User: The target is a P/Homo B domain-containing protein from a Saprospiraceae bacterium.

Target sequence: MEYWKKRVINKQIPDNDPNGLIDRINIDKNLTVKKVSVEVNISHSFTGDLSIELTSPDGINKTLLEPSRIPGTNLSSVFKGAITRVFKDINAEGEWTIKVIDSGARDSGMLIDWTLQLELESQEETEIFINDVASLHSIQRCHQGGKIVEMSAFVKIFHSHIGDMTINLISPSGRTLLLHQKVGGSIPHLVKSFDSTVLKSFVGDYAKGLWTLKITDSLKGDTGRLVKWKLDIKTSE

Starting minibinder: MDSEQINIGPTDPKTGRVRIIVRDEDGRTIEIEFKKSPEELIELLRRAETIEDVYKIIEENKDPDDEVKELPPGAPLRRRR

Computed backbone of the complex, before any changes:
Amino acid sequence: MEYWKKRVINKQIPDNDPNGLIDRINIDKNLTVKKVSVEVNISHSFTGDLSIELTSPDGINKTLLEPSRIPGTNLSSVFKGAITRVFKDINAEGEWTIKVIDSGARDSGMLIDWTLQLELESQEETEIFINDVASLHSIQRCHQGGKIVEMSAFVKIFHSHIGDMTINLISPSGRTLLLHQKVGGSIPHLVKSFDSTVLKSFVGDYAKGLWTLKITDSLKGDTGRLVKWKLDIKTSE
Amino acid sequence: MDSEQINIGPTDPKTGRVRIIVRDEDGRTIEIEFKKSPEELIELLRRAETIEDVYKIIEENKDPDDEVKELPPGAPLRRRR
Repeated sequence: MEYWKKRVINKQIPDNDPNGLIDRINIDKNLTVKKVSVEVNISHSFTGDLSIELTSPDGINKTLLEPSRIPGTNLSSVFKGAITRVFKDINAEGEWTIKVIDSGARDSGMLIDWTLQLELESQEETEIFINDVASLHSIQRCHQGGKIVEMSAFVKIFHSHIGDMTINLISPSGRTLLLHQKVGGSIPHLVKSFDSTVLKSFVGDYAKGLWTLKITDSLKGDTGRLVKWKLDIKTSE
Repeated sequence: MDSEQINIGPTDPKTGRVRIIVRDEDGRTIEIEFKKSPEELIELLRRAETIEDVYKIIEENKDPDDEVKELPPGAPLRRRR
């Protein structure tokens, strides 16, 4: 899913000011980012003094442009691919901040407009929390026979405050392992792999049967969705 | 392990109903509500071996007047208020 917003702002970039010009785009899509592209249009007498930074809603920061110190006027550029890959797999929702800094003296310019373009994953949503303390049970059946010798898990959740969550993995035999409890504070997502050392308590159990991921929210008013989870299981046979 | 995934929501305090969402291996997604607890639904679903067993359990345990709703793949779910 492609989604974009543009701001036409026509604001002066402060000359030789390390605080720069700041502008924000709010994204109202609670979805996973696959790709980010930023387009900027700047009128400036010496673009070689410019730097540009992008900050995601959860505080990931990336310098998109460093000062080249090469003479140039006006900048019309698109930043994408490897330079923006740091933003992959985060939640898109919230304020994205651009910061344009002019590190030179006696030159001037204007941020005319900028465009934030996001490629977002298609959403598989589950209503996790509505009122009071509540739990979501997500179940998957393993058809693989034999005893577990090695296991890993992957969990992807969007939630307004992952610090309020508890996550348990429950085996077919009822063995329960705590995967996450009350860490991460106001971070709006959990994207985590759990390797075989973390999951070693399941080694020796039979793999076949119903596996349960139980997600519990301890506070009212929080919202979230289970995007995806899966298990990779090796068995002896 | 890529198989059917069944998400079982909490009991709605206003209606006493529990929403479940079933996604099969092909990404086909259905939604249905039950007047059963999440624990009761898990126990019923524990007996299913195939996705066809899941659909049979749903049909046998839903209220006769309820309809199973098919959702587009990846569609957002509406919040209950």

Advisor: All structures and effects here come from comparing computed models, and none is measured.

User: The first design is R46D. In the binder's first helix, Arg46 lies against target Leu210, and its backbone hydrogen-bonds to target Arg141. What happens?

Advisor: The prediction is essentially unchanged, so the parent sequence stays. Asp46 keeps both contacts and adds a salt bridge to Arg141, while binder Gln5 loses its hydrogen bond to target Gln140. The two effects may cancel.

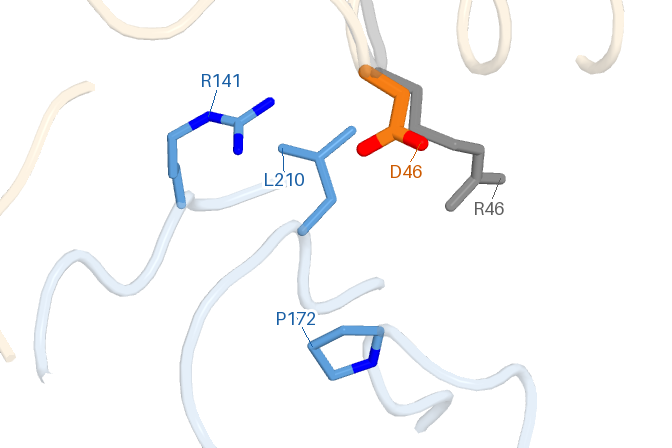
R46D near target Arg141 and Leu210, with the old side chain gray, the new one orange and the target's residues blue. Only one of the repeated predictions is pictured each time, with dashes for its possible hydrogen bonds; some don't hold up in repeat predictions, and the text doesn't count them.

User: What about I42S/G74R? Helix residue Ile42 rests on target His137, and loop residue Gly74 grazes target Gln123.

Advisor: This brings a large predicted loss. Ser42 hydrogen-bonds to His137 and Arg74 pairs with target Glu125, but the binder shifts, and its Leu45 loses target Ile139 and Arg141. New polar bonds may be a poor trade for hydrophobic packing, though either replacement could be responsible.

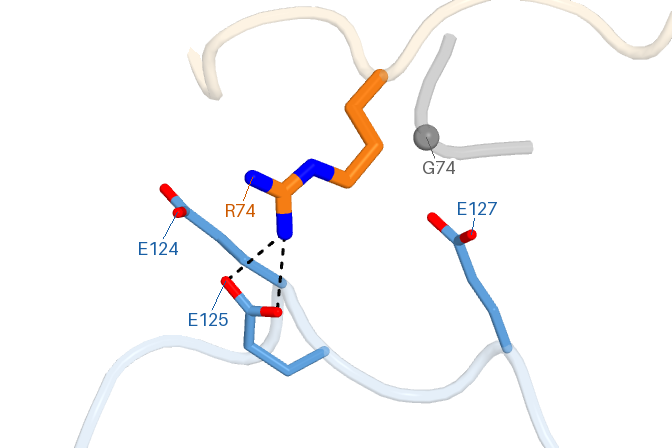
G74R near target Glu124, Glu125 and Glu127, with the old binder overlaid on the new pose.

User: Next is R23L/E49K. Arg23, in the second strand, brushes target Glu124, and loop residue Glu49 brushes target Arg141 and His143.

Advisor: The models show no real difference, and neither replacement is kept. Leu23 meets target Thr126, and Lys49 remains peripheral. Neither original charge seems to contribute much in this parent sequence.

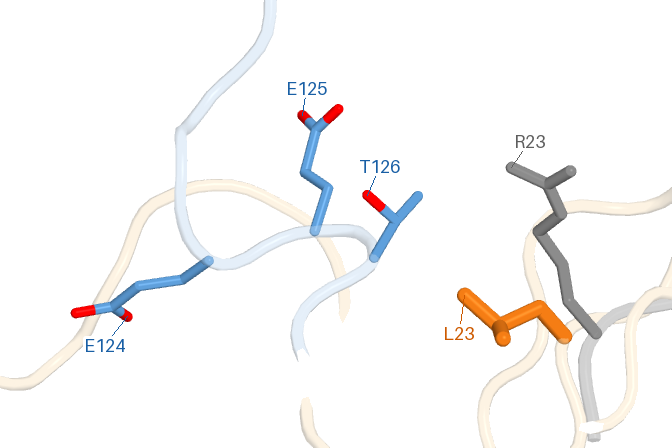
R23L beside target Glu124, Glu125 and Thr126.

User: And E4R/I6V? Loop residue Glu4 lightly contacts the target from Ile139 to Arg141, plus His143. Ile6, in the first strand, pairs its backbone with target Ile139 and leans on that side chain.

Advisor: The pair gives a predicted loss. Val6 preserves both interactions, but Arg4 no longer reaches Arg141 or His143, and binder Gln5 loses its bond to Gln140. Repulsion from Arg141 is a plausible cause, as is valine's smaller surface.

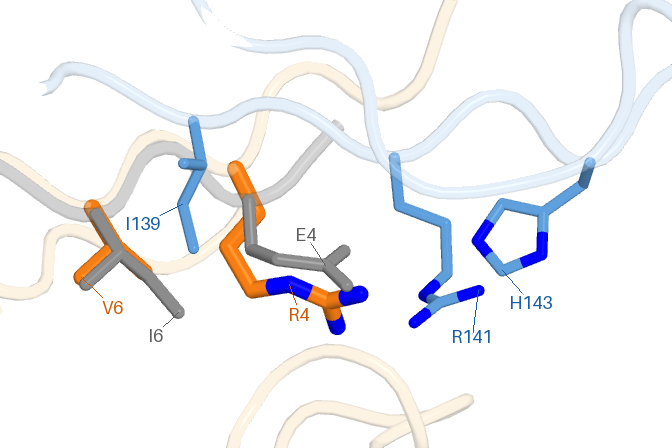
E4R and I6V with target Ile139, Arg141 and His143.

User: What does R23G do, removing the side chain that skims target Glu124?

Advisor: The prediction stays level, as does the parent sequence. Gly23 has no lasting target contact, and the binder settles differently, with its Met1 and Ser3 against Arg141. Again, Arg23 appears dispensable at this stage.

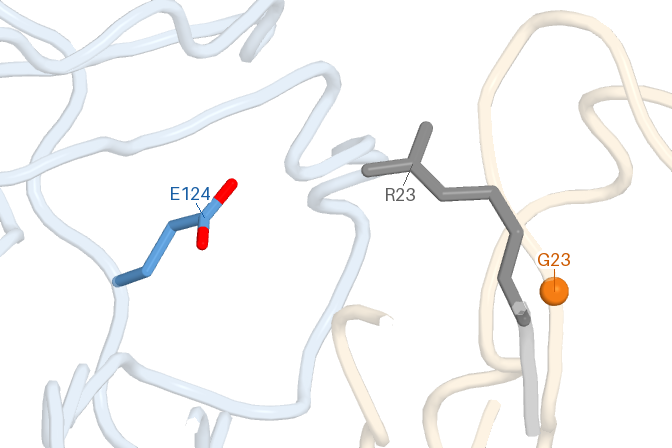
R23G near target Glu124.

User: Now Q5R/R46D/R79F. Strand residue Gln5 touches and hydrogen-bonds to target Gln140, Arg46 contacts target Arg141 and Leu210, and Arg79, in the tail, lies against target Thr223.

Advisor: A predicted gain makes this the new parent sequence. The pose shifts, and Phe79 nestles against target Ile128, Val133 and Leu136, pairing its backbone with Phe129. Arg5 keeps the Gln140 contacts and adds a salt bridge to target Glu124, while Asp46 only skims its neighbors.

R46D alone was neutral, so the likelier contributors are an aromatic ring covering a hydrophobic patch and a positive charge beside an acidic stretch. Their shares cannot be separated.

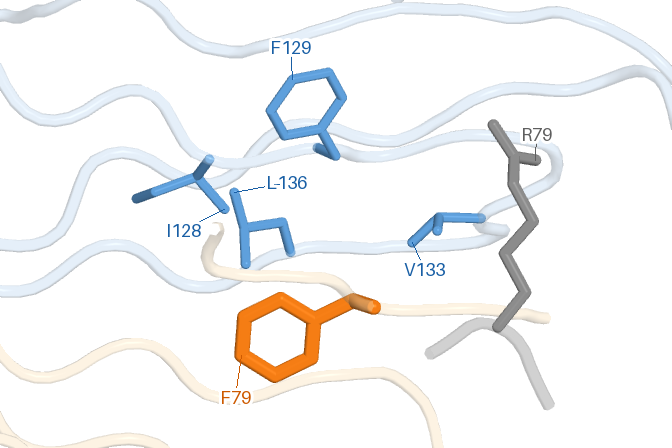
R79F among target Ile128, Phe129, Val133 and Leu136, with the old binder superimposed on the new pose.

User: How does R5F/D46R/F79L fare? Those binder positions currently hold target Glu124 and Gln140, skim Arg141 and Leu210, and cover the Ile128 patch, respectively.

Advisor: It comes out as a predicted loss. In a shifted pose, Phe5 loses the salt bridge and hydrogen bond, Arg46 bonds to the backbone of target Pro172, and Leu79 retains only Leu136. Weaker polar pairing and poorer coverage of the patch could both matter.

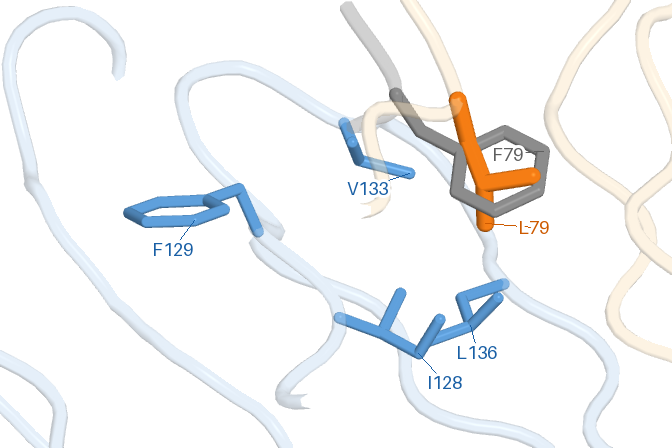
F79L with target Ile128, Phe129, Val133 and Leu136.

User: What about N7H alone? Asn7, in the first strand, touches target Ile128 and Ser138 and hydrogen-bonds to the latter.

Advisor: On this parent sequence, the result is a predicted loss. His7 keeps the hydrogen bond and the Ile128 contact but no longer sits snugly against Ser138. In these surroundings, the ring seems to find no new partner to make up for that.

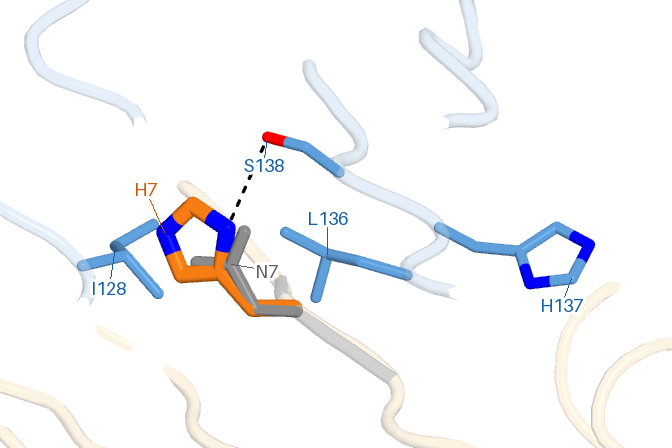
N7H amid target Ile128, Leu136, His137 and Ser138.

User: And V68I, in a binder loop with no persistent target contact?

Advisor: No appreciable change is predicted, and Val68 stays. Ile68 is also away from the target, so its extra carbon presumably has nothing there to engage.

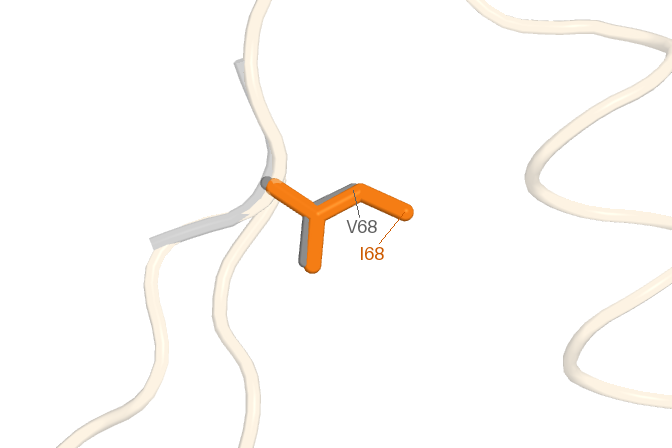
V68I, with no target residue near enough to draw.

User: Next comes I8L. Strand residue Ile8 pairs its backbone with target His137 and presses against target Ile139.

Advisor: The predicted loss is large. Leu8 keeps both interactions and even adds packing with His137. Elsewhere, though, binder Asn7 and Leu77 lose target Ile128, and binder Pro76 loses Phe129. Isoleucine branches close to the backbone and favors strands, so its shape may help align the strand and tail together. The local contacts alone do not explain the drop.

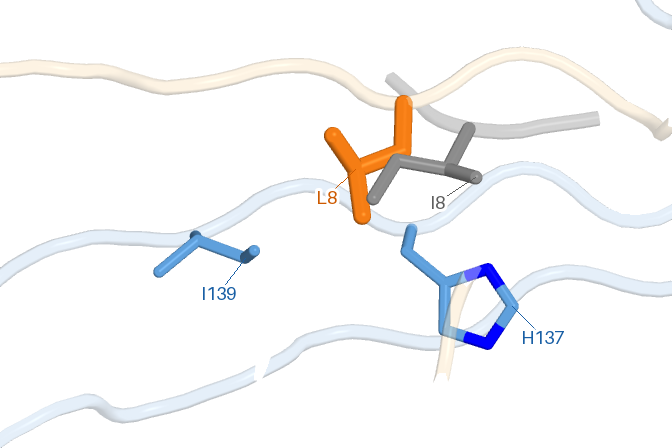
I8L against target His137 and Ile139.

User: What of R5T/D26Q/E39N? Arg5 engages target Glu124 and Gln140, loop residue Asp26 has no regular partner, and helix residue Glu39 grazes target His137 and Lys214.

Advisor: Here too the models give a large loss. Thr5 only brushes Ile139 and Gln140, Gln26 stays clear of the target, and Asn39 no longer reaches Lys214. Losing arginine's reach and charge is the likeliest explanation, consistent with the Phe5 design, though the other replacements may contribute.

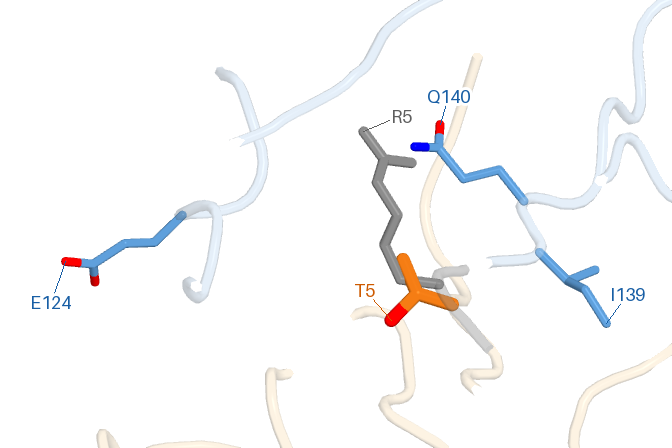
R5T near target Glu124, Ile139 and Gln140.

User: Then E4K/G27T/L77R. Glu4 now forms a salt bridge with target Arg141, and Gly27 sits off the interface in the third strand. In the tail, Leu77 touches target Thr126 and Ile128 and pairs its backbone with Phe129.

Advisor: Together they produce a predicted loss. The binder moves, Lys4 gives up the salt bridge, and Arg77 lies against target Glu127 in place of leucine's partners. Thr27 makes no lasting contact. Both a positive charge near Arg141 and a loosened tail are reasonable suspects.

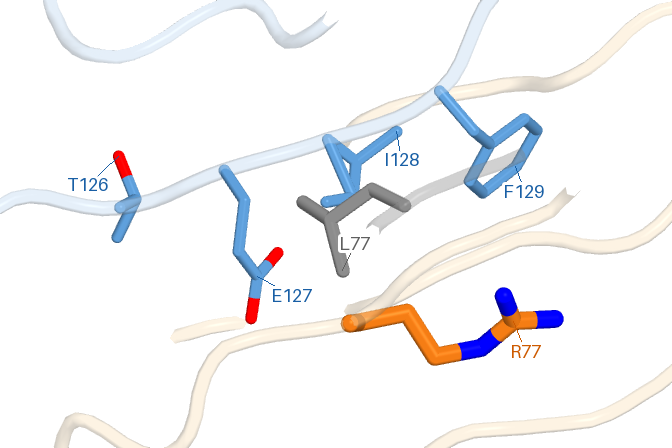
L77R alongside target Thr126, Glu127, Ile128 and Phe129.

User: How about D2S/R19S? Asp2, near the binder's N-terminus, sits close to the like charge of target Glu124. Arg19, in the second strand, has no stable target contact.

Advisor: This is a predicted gain, and both replacements enter the parent sequence. Ser2 rests against target Arg141 and pairs with its backbone, while Ser19 stays off the interface. Target Glu127 now contacts binder Arg5, hydrogen-bonds to Asn7 and forms a salt bridge with Arg23, although Phe79 loses its backbone bond. Relief of charge repulsion probably helps, but D2S is not tested alone.

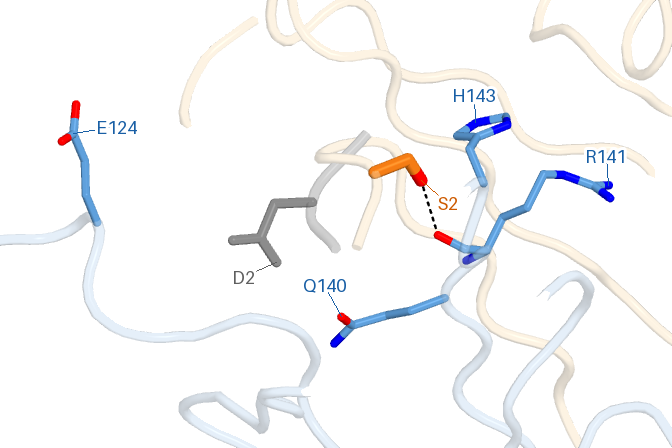
D2S with target Glu124, Gln140, Arg141 and His143.

User: What does N7H do on this parent sequence? Asn7 now hydrogen-bonds to target Glu127 and Ser138 and touches Ile128, Leu136 and Ser138.

Advisor: This time it yields a predicted gain and is carried forward. His7 preserves all those interactions and also lays its ring against Glu127. That residue was not a partner of position 7 in the earlier attempt, which may explain the reversal. A replacement's value can depend on the rest of the sequence.

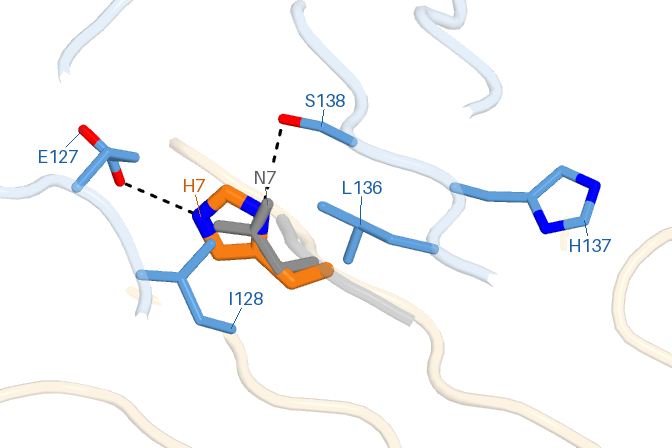
N7H surrounded by target Glu127, Ile128, Leu136 and Ser138.

User: And A48V/L77V? Loop residue Ala48 hydrogen-bonds through its backbone to target Arg141. Leu77 touches target Ile128 and pairs with the Phe129 backbone.

Advisor: A loss is predicted. Val48 keeps its bond, while Val77 trades Ile128 for Thr126 and adds backbone pairing with Glu127. Binder Arg5 and His7 both lose Glu127, with Arg5 reaching Glu125. The shorter side chain at 77 may reposition the tail at the strand's expense, though Val48 could share the blame.

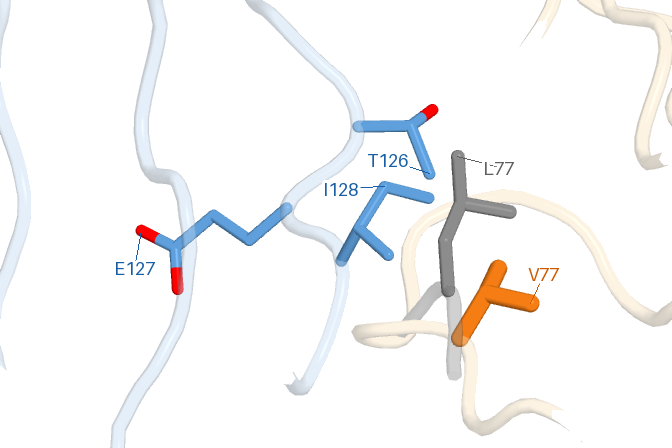
L77V by target Thr126, Glu127 and Ile128, with the old binder laid over the new pose.

User: What about I6F/E49K? Ile6 has backbone and side-chain contact with target Ile139, and Glu49 skims target Arg141, His143 and Lys208.

Advisor: The prediction holds about even, so the parent sequence stands. Phe6 maintains both interactions with Ile139, and Lys49 only brushes His143. Position 6 apparently has room for a ring without clearly profiting from it.

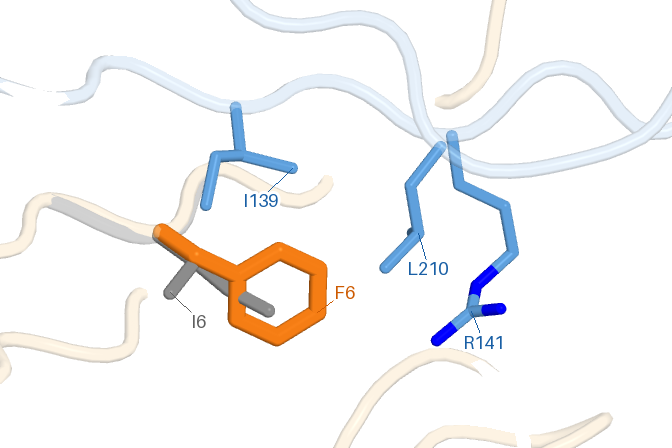
I6F near target Ile139, Arg141 and Leu210.

User: And S2Y/I8M/V54W? Ser2 touches target Arg141 and hydrogen-bonds to its backbone, Ile8 engages target His137 and Ile139, and Val54, in the second helix, grazes Arg141.

Advisor: The combination suffers a large predicted loss. Tyr2 still touches Arg141 but loses the hydrogen bonds, Met8 keeps isoleucine's contacts, and Trp54 has none that persist. The pose shifts, and binder Met1 leaves target Gln140, Cys142 and Trp211. A dislodged N-terminus may be the cause, and methionine, like leucine, lacks isoleucine's branching near the backbone.

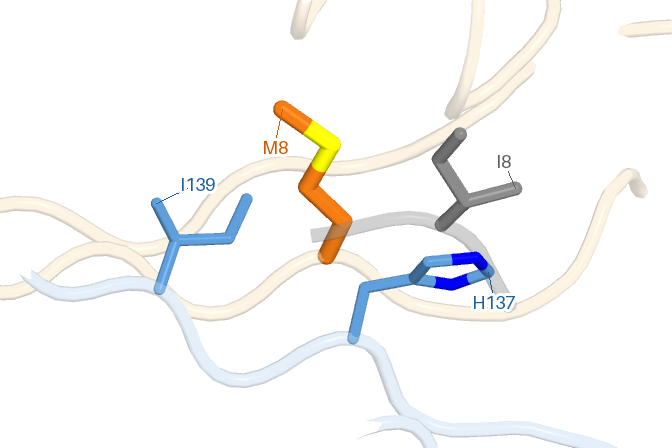
I8M next to target His137 and Ile139.

User: Which design is best overall, and what does this target want?

Advisor: The best carries D2S/Q5R/N7H/R19S/R46D/R79F, with a confidently modelled interface and a large predicted gain over the start.

Final sequence: MSSERIHIGPTDPKTGRVSIIVRDEDGRTIEIEFKKSPEELIELLDRAETIEDVYKIIEENKDPDDEVKELPPGAPLRFRR

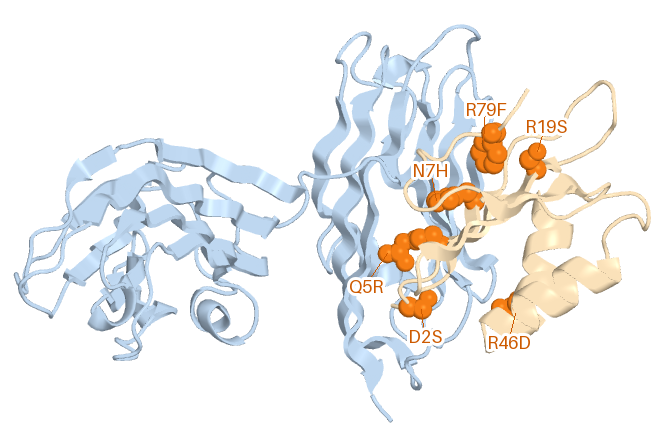
The final complex, with the target pale blue, the binder pale orange and side chains that differ from the start as orange spheres.

The predictions favor a binder that pairs backbone to backbone with the target strand at His137, Ile139 and Arg141, through binder positions 8, 6 and 2. They favor isoleucine at 8, a sizeable hydrophobic residue at 6 and a small, uncharged one at 2. Binder Met1 lies against target Gln140, Cys142, Trp211 and Leu231, while Ile42 covers His137 and Ile139.

Polar side chains do best when matched to their surroundings: binder Glu4 with target Arg141, Arg5 along Glu127 and Gln140, and His7 at Ser138, provided it also reaches Glu127. In the tail, the models prefer Leu77 and Phe79 against the hydrophobic patch around target Ile128 and Leu136.

The predictions argue most directly against leucine at 8. From combined replacements, they also caution against a positive charge at 4, an acidic or bulky residue at 2, giving up arginine at 5, serine at 42, and smaller or charged residues at 77 and 79.